Target, antibiotic biosynthesis monooxygenase from Labrenzia sp. OB1: MPSSLFIFAEIKPKPEHFKDAQKAIIGILDQTRAESGCRSFKLFEAPDQDTLYLFEEWQDQDALDQHHAQPYTSAVFKAYEGWLAQPPHILPLHGVK

Starting design, an 85-residue minibinder: MKIKFKTEEELFKFIFKVYEEYKKGNEEEAAKFVSLGHYYFLINLSNDLLEKGIENYEELKKFAKKRIKRSPAFKKIMKEMLIKQ

Computed backbone of the complex, before any changes:
């Protein structure tokens, strides 16, 4: 059975840009979730509001590539260039069945 | 500083280098050379290459060329990293 591609991302915005970073992803949630290859796309924040966590599930690698090619995705990445305190930590994952 | 590659061959060699570093757990070095969006793409591509058992540059080149023909999205992202003529 083909399994999904899962991604966990840890995003650490500069403190003065935490709300900007959060709002940018919120602004693409509907479009992202409407992509045919998107099975899940969920945003979380740490309780002390210093870190954002993104948990993604995609049908396969091509679905993820299609998401990355979208203008609204590119706009978020572009905005983030000035907002992040450090490079995001990105973990591609497998489901354990 | 964001690098653009003059040729597809230079880009494939860079991707192979990122993949080699990914296998060692040193993939963050790529963040110095590419945009954040391309960095995210390269990490996921490296994981895909690992799952496919890619072991050398020639295998990577075949995989990438096939993927470019098959996937308009993959082709678009690859072209973003190349200098236009």
């Amino acid at each position: 059975m083909p399994s999904s591609l899962f991604i966990f991302a840890e995003i650490k915005p500069k403190p003065e840009h935490f709300k900007d970073a959060q709002k940018a992803i919120i602004g693409i949630l509907d479009q992202t979730r409407a992509e045919s290859g998107c099975r899940s796309f969920k945003l979380f924040e740490a309780p002390d509001q210093d870190t954002l966590y993104l948990f993604e599930e995609w049908q396969d690698q091509d679905a993820l590539d299609q998401h990355h090619a979208q203008p609204y995705t590119s706009a978020v990445f572009k905005a983030y260039e000035g907002w992040l305190a450090q490079p995001p930590h990105i973990l591609p994952l497998h489901g354990v069945k | 500083m964001k690098i653009k590659f003059k040729t597809e061959e230079e880009l494939f060699k860079f991707i192979f280098k990122v993949y080699e570093e990914y296998k060692k757990g040193n993939e963050e070095e790529a963040a110095k050379f590419v945009s954040l969006g391309h960095y995210y793409f390269l990490i996921n591509l490296s994981n895909d290459l690992l799952e496919k058992g890619i072991e050398n540059y020639e295998e990577l080149k075949k995989f990438a060329k096939k993927r470019i023909k098959r996937s308009p999205a993959f082709k678009k992202i690859m072209k973003e990293m190349l200098i236009k003529q």

The site on the target combined strand residues (Ile7, Glu56, Ile90, Pro92), a helical stretch from Gln61 to Glu81, and loop residues such as Leu84 and Pro88. The binder laid its third helix across this surface, while its fourth and fifth helices met the region around Asp65. Every structure and binding outcome here was computed, not measured. Each candidate carried one replacement in the binder and was compared with the reference, the best design so far.

The first candidate put alanine in place of Gly37, which sat in helix 3 and grazed the target's Phe77. Basically, this left predicted binding as it was. The new methyl group rested against Phe77, so there seemed to be room for it but little to gain.

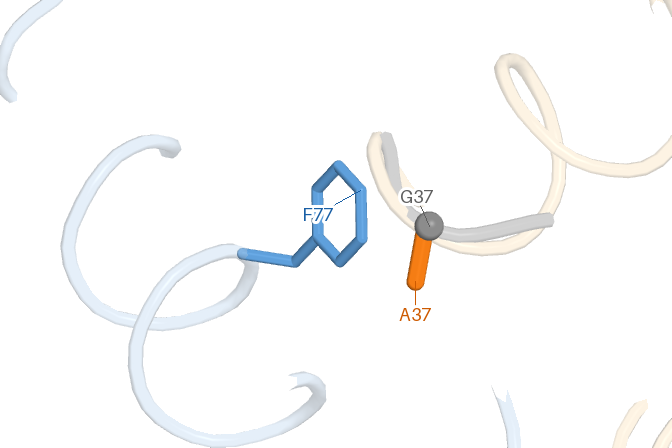
Alanine in place of Gly37 beside Phe77, with the old residue gray, the new one orange and the target's residues blue. The close-ups each come from a single predicted structure, whose polar contacts are dashed; the discussion ignores those that don't recur across predictions.

Next came methionine in place of Leu36, a helix 3 residue that lay against the target's Phe77, Tyr80, Leu84 and Pro88 and hydrogen-bonded through its backbone to Glu81. The variant was predicted to be about as effective a binder as the reference. Methionine kept all these contacts, as might be expected of a similarly sized hydrophobic side chain.

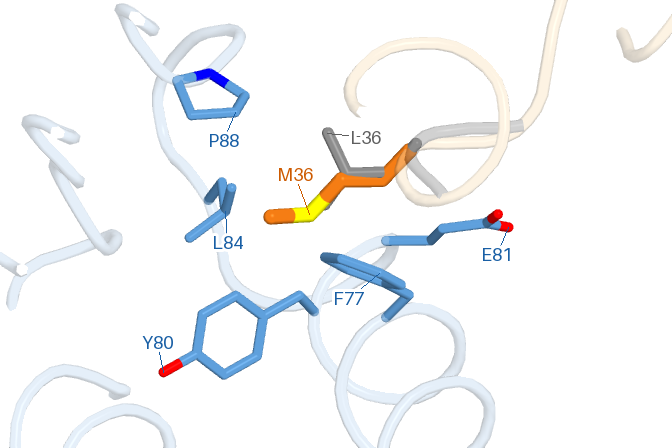
Methionine in place of Leu36, with the target's Phe77, Tyr80, Glu81, Leu84 and Pro88.

Arginine was tried in place of Phe41, also in helix 3, which only brushed the target's Asp65 and His68. Predicted affinity went up, and this candidate became the reference. Arginine lay against the target's Phe77 and hydrogen-bonded to Ser74 and the backbone of His68. Its polar tip probably made use of partners that phenylalanine could not.

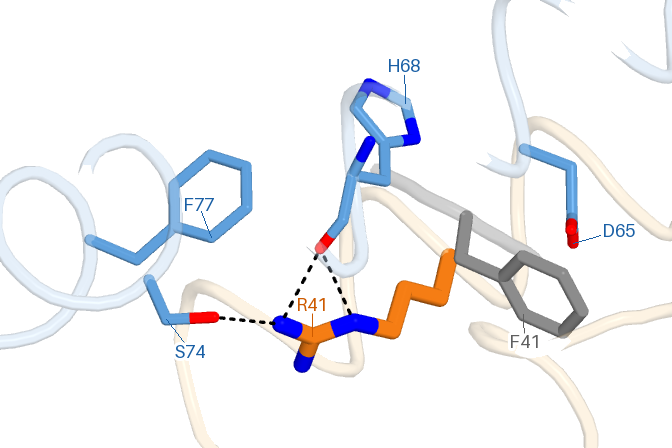
Arginine in place of Phe41, with the target's Asp65, His68, Ser74 and Phe77.

Isoleucine then went in place of Leu36, still seated among the target's Phe77, Tyr80, Leu84 and Pro88. As far as predicted binding went, the replacement was beneficial, and it was carried forward alongside Arg41. Isoleucine gave up Phe77 but packed against Glu81, keeping the backbone hydrogen bond, and the binder's Ile43 regained contact with the target's Pro92. Since methionine had made no difference, the branched shape may have mattered more than hydrophobicity alone.

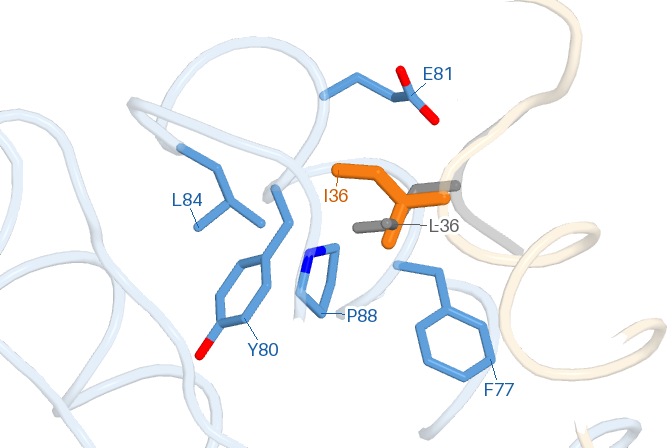
Isoleucine in place of Leu36, with the target's Phe77, Tyr80, Glu81, Leu84 and Pro88.

Another candidate had tyrosine in place of Gly37, which lightly touched the target's Phe77 and Glu81. Compared with the reference, it was predicted to reduce affinity sharply. Tyrosine packed against the target's His68 and Phe77 and bonded to the His68 backbone, while the binder's Arg41 lost its bonds to that backbone and to Ser74. Unlike alanine, the ring apparently competed with a useful neighbor.

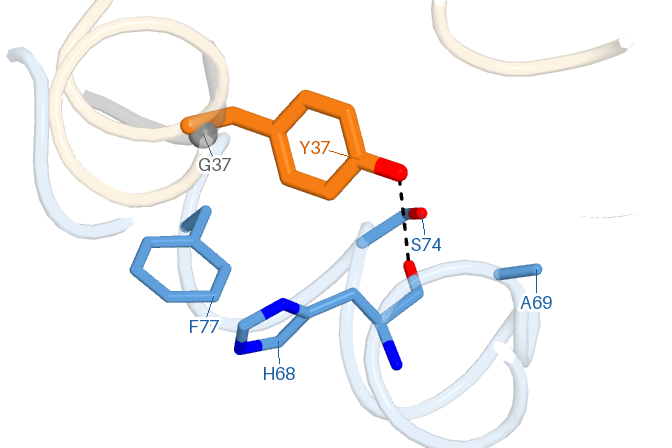
Tyrosine in place of Gly37, with the target's His68, Ala69, Ser74 and Phe77.

Tryptophan was put in place of Tyr40, which reached from helix 3 to the target's His68, Phe77, Pro88 and Ile90. The replacement did essentially nothing to predicted binding. The larger ring added the target's Ala9, Ile11 and Leu54, but the binder's Arg70 lost a salt bridge to Asp62. The pocket evidently accepted either aromatic, with gains and losses perhaps cancelling.

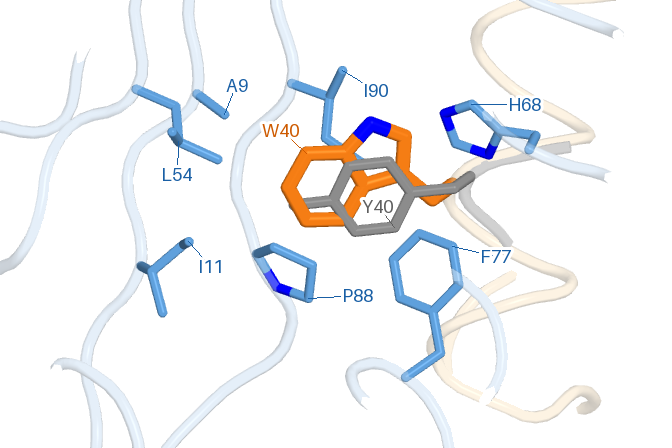
Tryptophan in place of Tyr40, with the target's Ala9, Ile11, Leu54, His68, Phe77, Pro88 and Ile90.

Leucine in place of Lys79 altered a helix 5 position with no lasting target contact. This variant was a far weaker binder in the prediction. Leucine made no contact either, though the nearby Ser71 and Ala73 lost hydrogen bonds to the target's Asp65. Helix 5 may have shifted, but the contacts did not explain so large a drop.

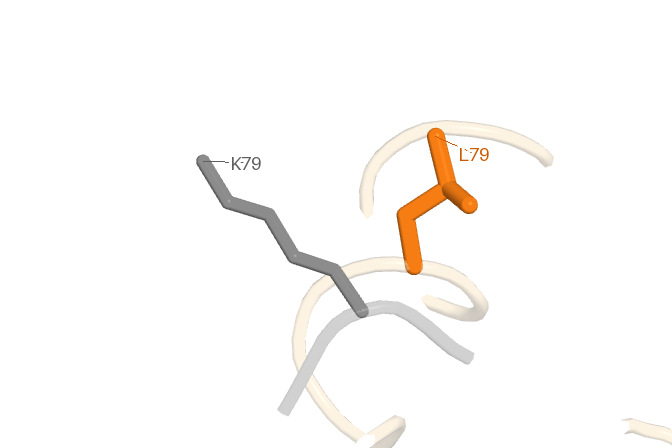
Leucine in place of Lys79, with no target residue near enough to draw.

In helix 2, lysine went in place of Glu28, which skimmed the target's Pro88 and His89. Predicted affinity stayed about level. Lysine leaned against His89, and the indifference to a reversed charge suggested that this edge position contributed little.

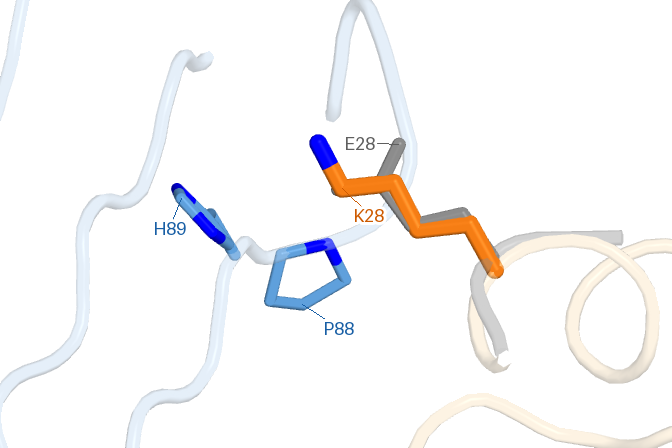
Lysine in place of Glu28, with the target's Pro88 and His89.

Leucine was tried in place of Phe16, a helix 1 residue away from the interface. For predicted binding, this was strongly detrimental. Leucine did not reach the target either, yet the binder's Tyr40 lost contact with the target's His68, and Asp48 with Gln61. Phenylalanine may have supported the fold behind the binding face.

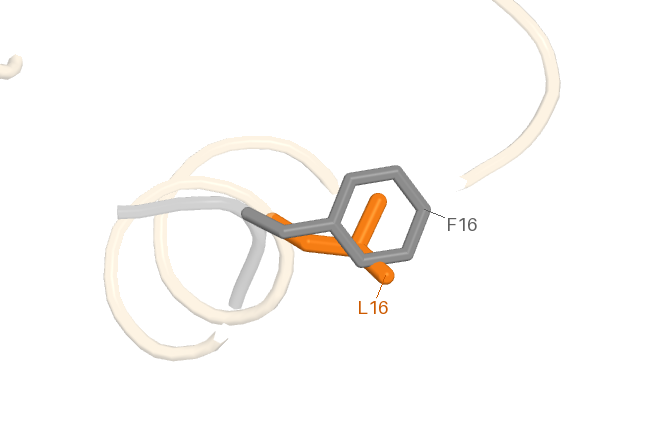
Leucine in place of Phe16, with no target residue in range.

The next candidate placed proline in place of Gly37, at the fringe of the target's Phe77 and Glu81. Relative to the reference, it was predicted to lower affinity greatly. No reliable bound arrangement emerged, so its contacts could not be read. Proline lacks a backbone amide hydrogen and plausibly distorted helix 3.

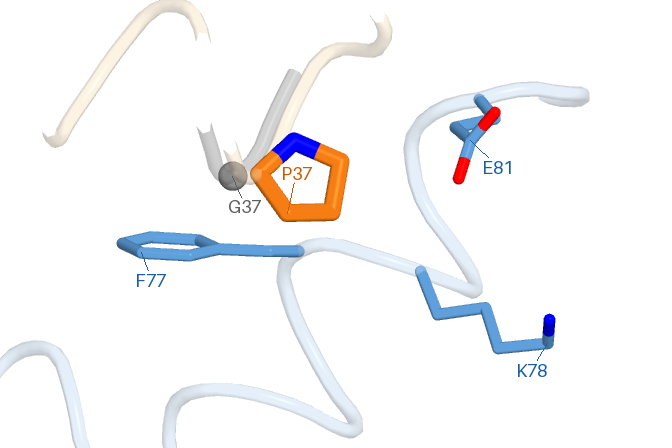
Proline in place of Gly37, with the target's Phe77, Lys78 and Glu81.

Tyrosine was put in place of Ala73, which sat in helix 5 against the target's Asp65 and bonded to it through the backbone. What this did was cut predicted binding heavily. The ring touched the target's Asp65, Gln66 and Ala69, but the backbone bond vanished, as did the bond from the binder's Ser71 to Asp65. The bulk probably prevented the close approach that alanine allowed.

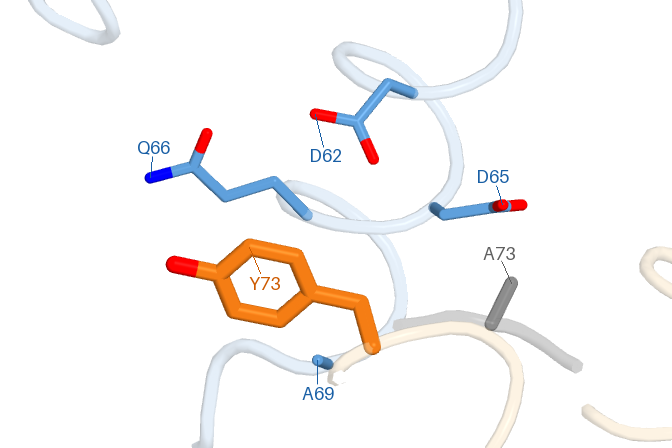
Tyrosine in place of Ala73, with the old binder laid onto the new pose and the target's Asp62, Asp65, Gln66 and Ala69.

Isoleucine in place of Pro72 changed the start of helix 5, where proline rested on the target's Gln66. The result was a much weaker predicted binder than the reference. Isoleucine held no steady contact, and the binder's Arg70 and Ser71 lost their links to the target's Asp62 and Asp65. Proline's rigidity likely helped to shape this turn.

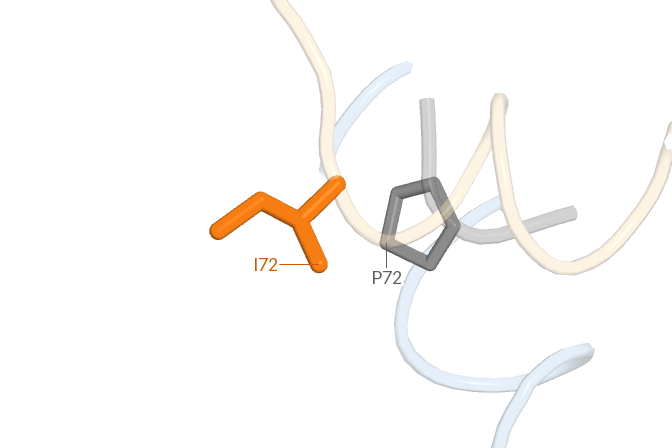
Isoleucine in place of Pro72, with the old binder laid onto the new pose and no target residue nearby.

Tyrosine was then tried in place of Arg41, which lay against the target's His68 and Phe77 and bonded to Ser74 and the His68 backbone. Predicted affinity rose, making this the reference, with Ile36 retained. Tyrosine packed against the target's Asp65 and His68 and hydrogen-bonded to Asp65, while the binder's Tyr40 gained a bond to Glu56. Both arginine and tyrosine thus improved on phenylalanine, suggesting that the position rewarded a hydrogen-bonding tip, with no need for a charge.

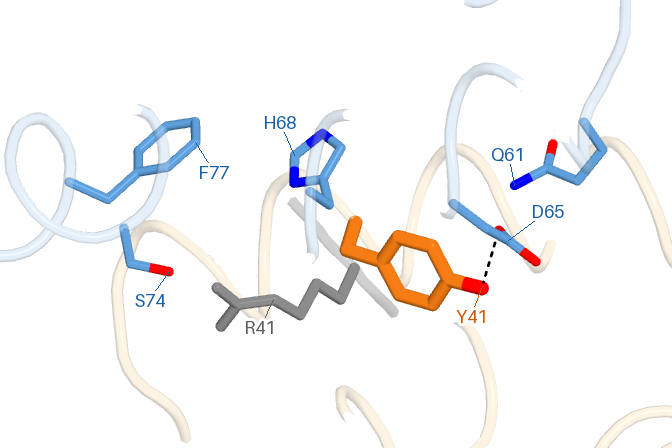
Tyrosine in place of Arg41, with the target's Gln61, Asp65, His68, Ser74 and Phe77.

Lysine went in place of Glu55, a binder loop residue without a steady target partner. In terms of predicted binding, the replacement was neutral. Lysine also stayed clear of the target, and a new salt bridge from the binder's Lys2 to the target's Glu81 brought no evident benefit.

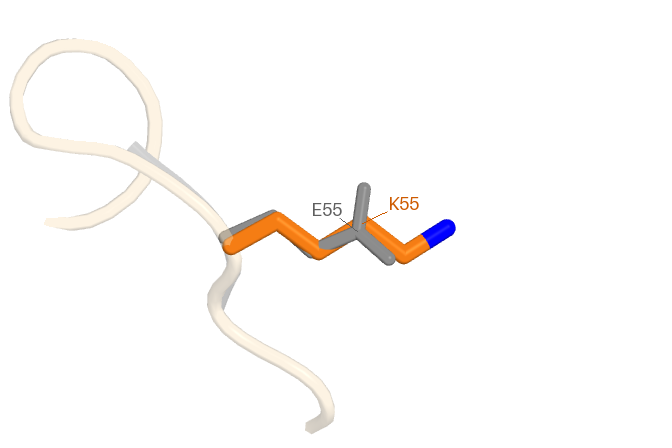
Lysine in place of Glu55, with no target residue close enough to show.

Back in helix 3, tryptophan was put in place of Tyr39, which lay on the target's Ile90. Compared with the reference, this was predicted to reduce affinity. Tryptophan only grazed Pro88 and Ile90, so the larger ring seemed to fit this surface less closely.

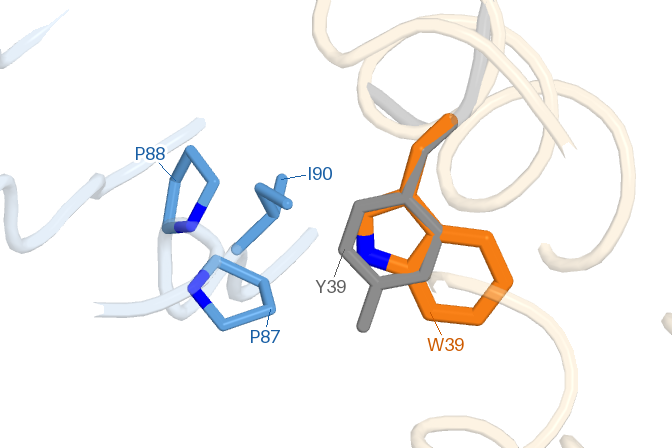
Tryptophan in place of Tyr39, with the target's Pro87, Pro88 and Ile90.

Serine in place of Asn44 shortened a helix 3 side chain that packed against the target's Ile7 and Leu64. The effect was a steep fall in predicted binding. Serine hydrogen-bonded to the target's Gln61 but reached neither former partner. Asparagine, though polar, had probably been valuable for filling space.

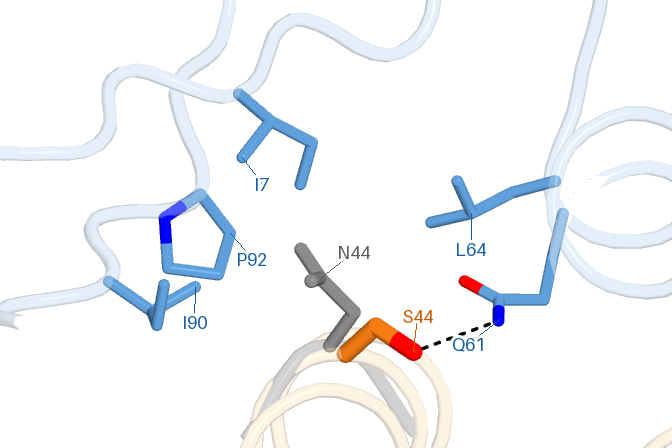
Serine in place of Asn44, with the target's Ile7, Gln61, Leu64, Ile90 and Pro92.

Glutamate was tried in place of Tyr40, which by now touched the target's Ala9, His68, Phe77, Pro88 and Ile90 and bonded to Glu56. This variant was predicted to bind far more weakly than the reference. Glutamate lost Ala9 and Pro88 and brought its negative charge close to Glu56. Repulsion and the burial of a charge were the likely costs in a pocket that had accepted both aromatics.

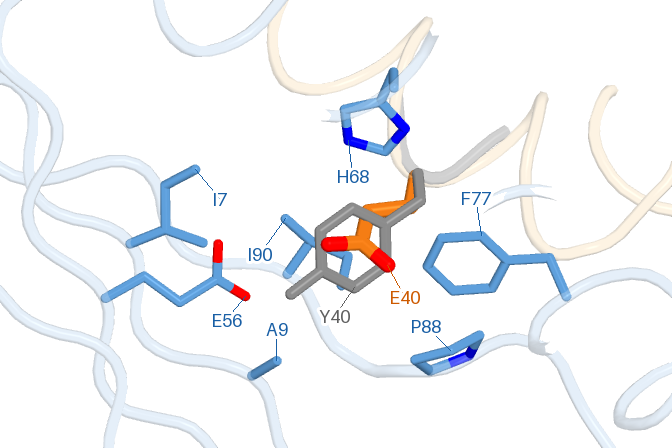
Glutamate in place of Tyr40, with the target's Ile7, Ala9, Glu56, His68, Phe77, Pro88 and Ile90.

In helix 4, valine went in place of Arg67, which formed a salt bridge with the target's Asp65. Predicted affinity dropped a long way. Valine made no lasting contact, and the binder's Tyr41 also lost its hold on Asp65. Arginine had probably both balanced that charge and helped to position the aspartate.

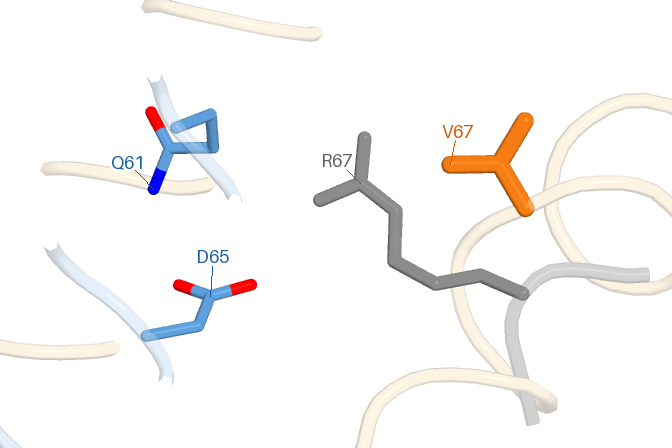
Valine in place of Arg67, with the target's Gln61 and Asp65.

The best design overall carried isoleucine in place of Leu36 and tyrosine in place of Phe41. It was predicted to bind far better than the starting design, with a confidently modelled interface.

Final design: MKIKFKTEEELFKFIFKVYEEYKKGNEEEAAKFVSIGHYYYLINLSNDLLEKGIENYEELKKFAKKRIKRSPAFKKIMKEMLIKQ

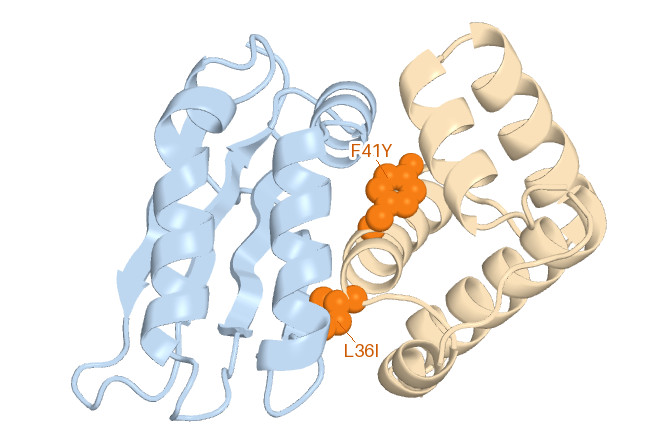
The final complex, with the target pale blue, the binder pale orange and the side chains that differ from the start as orange spheres.

For this target, the predictions favored an interface carried by the binder's helix 3. Position 36 did best with isoleucine against the target's Tyr80, Leu84 and Pro88. Position 40 suited a large aromatic among His68, Phe77 and Ile90, position 39 preferred tyrosine to tryptophan on Ile90, and position 44 needed the reach of asparagine toward Ile7 and Leu64. Around the target's Asp65, the predictions favored hydrogen-bonding tyrosine at binder position 41, arginine at 67, proline at 72 and a small residue at 73.

They disfavored an acid facing the target's Glu56, bulk at binder position 73, and bulk or proline at 37, where glycine or alanine served. They also favored keeping the binder's Phe16 and Lys79, although neither touched the target. Extra contacts alone were a poor guide, especially when they came at the expense of a neighbor's.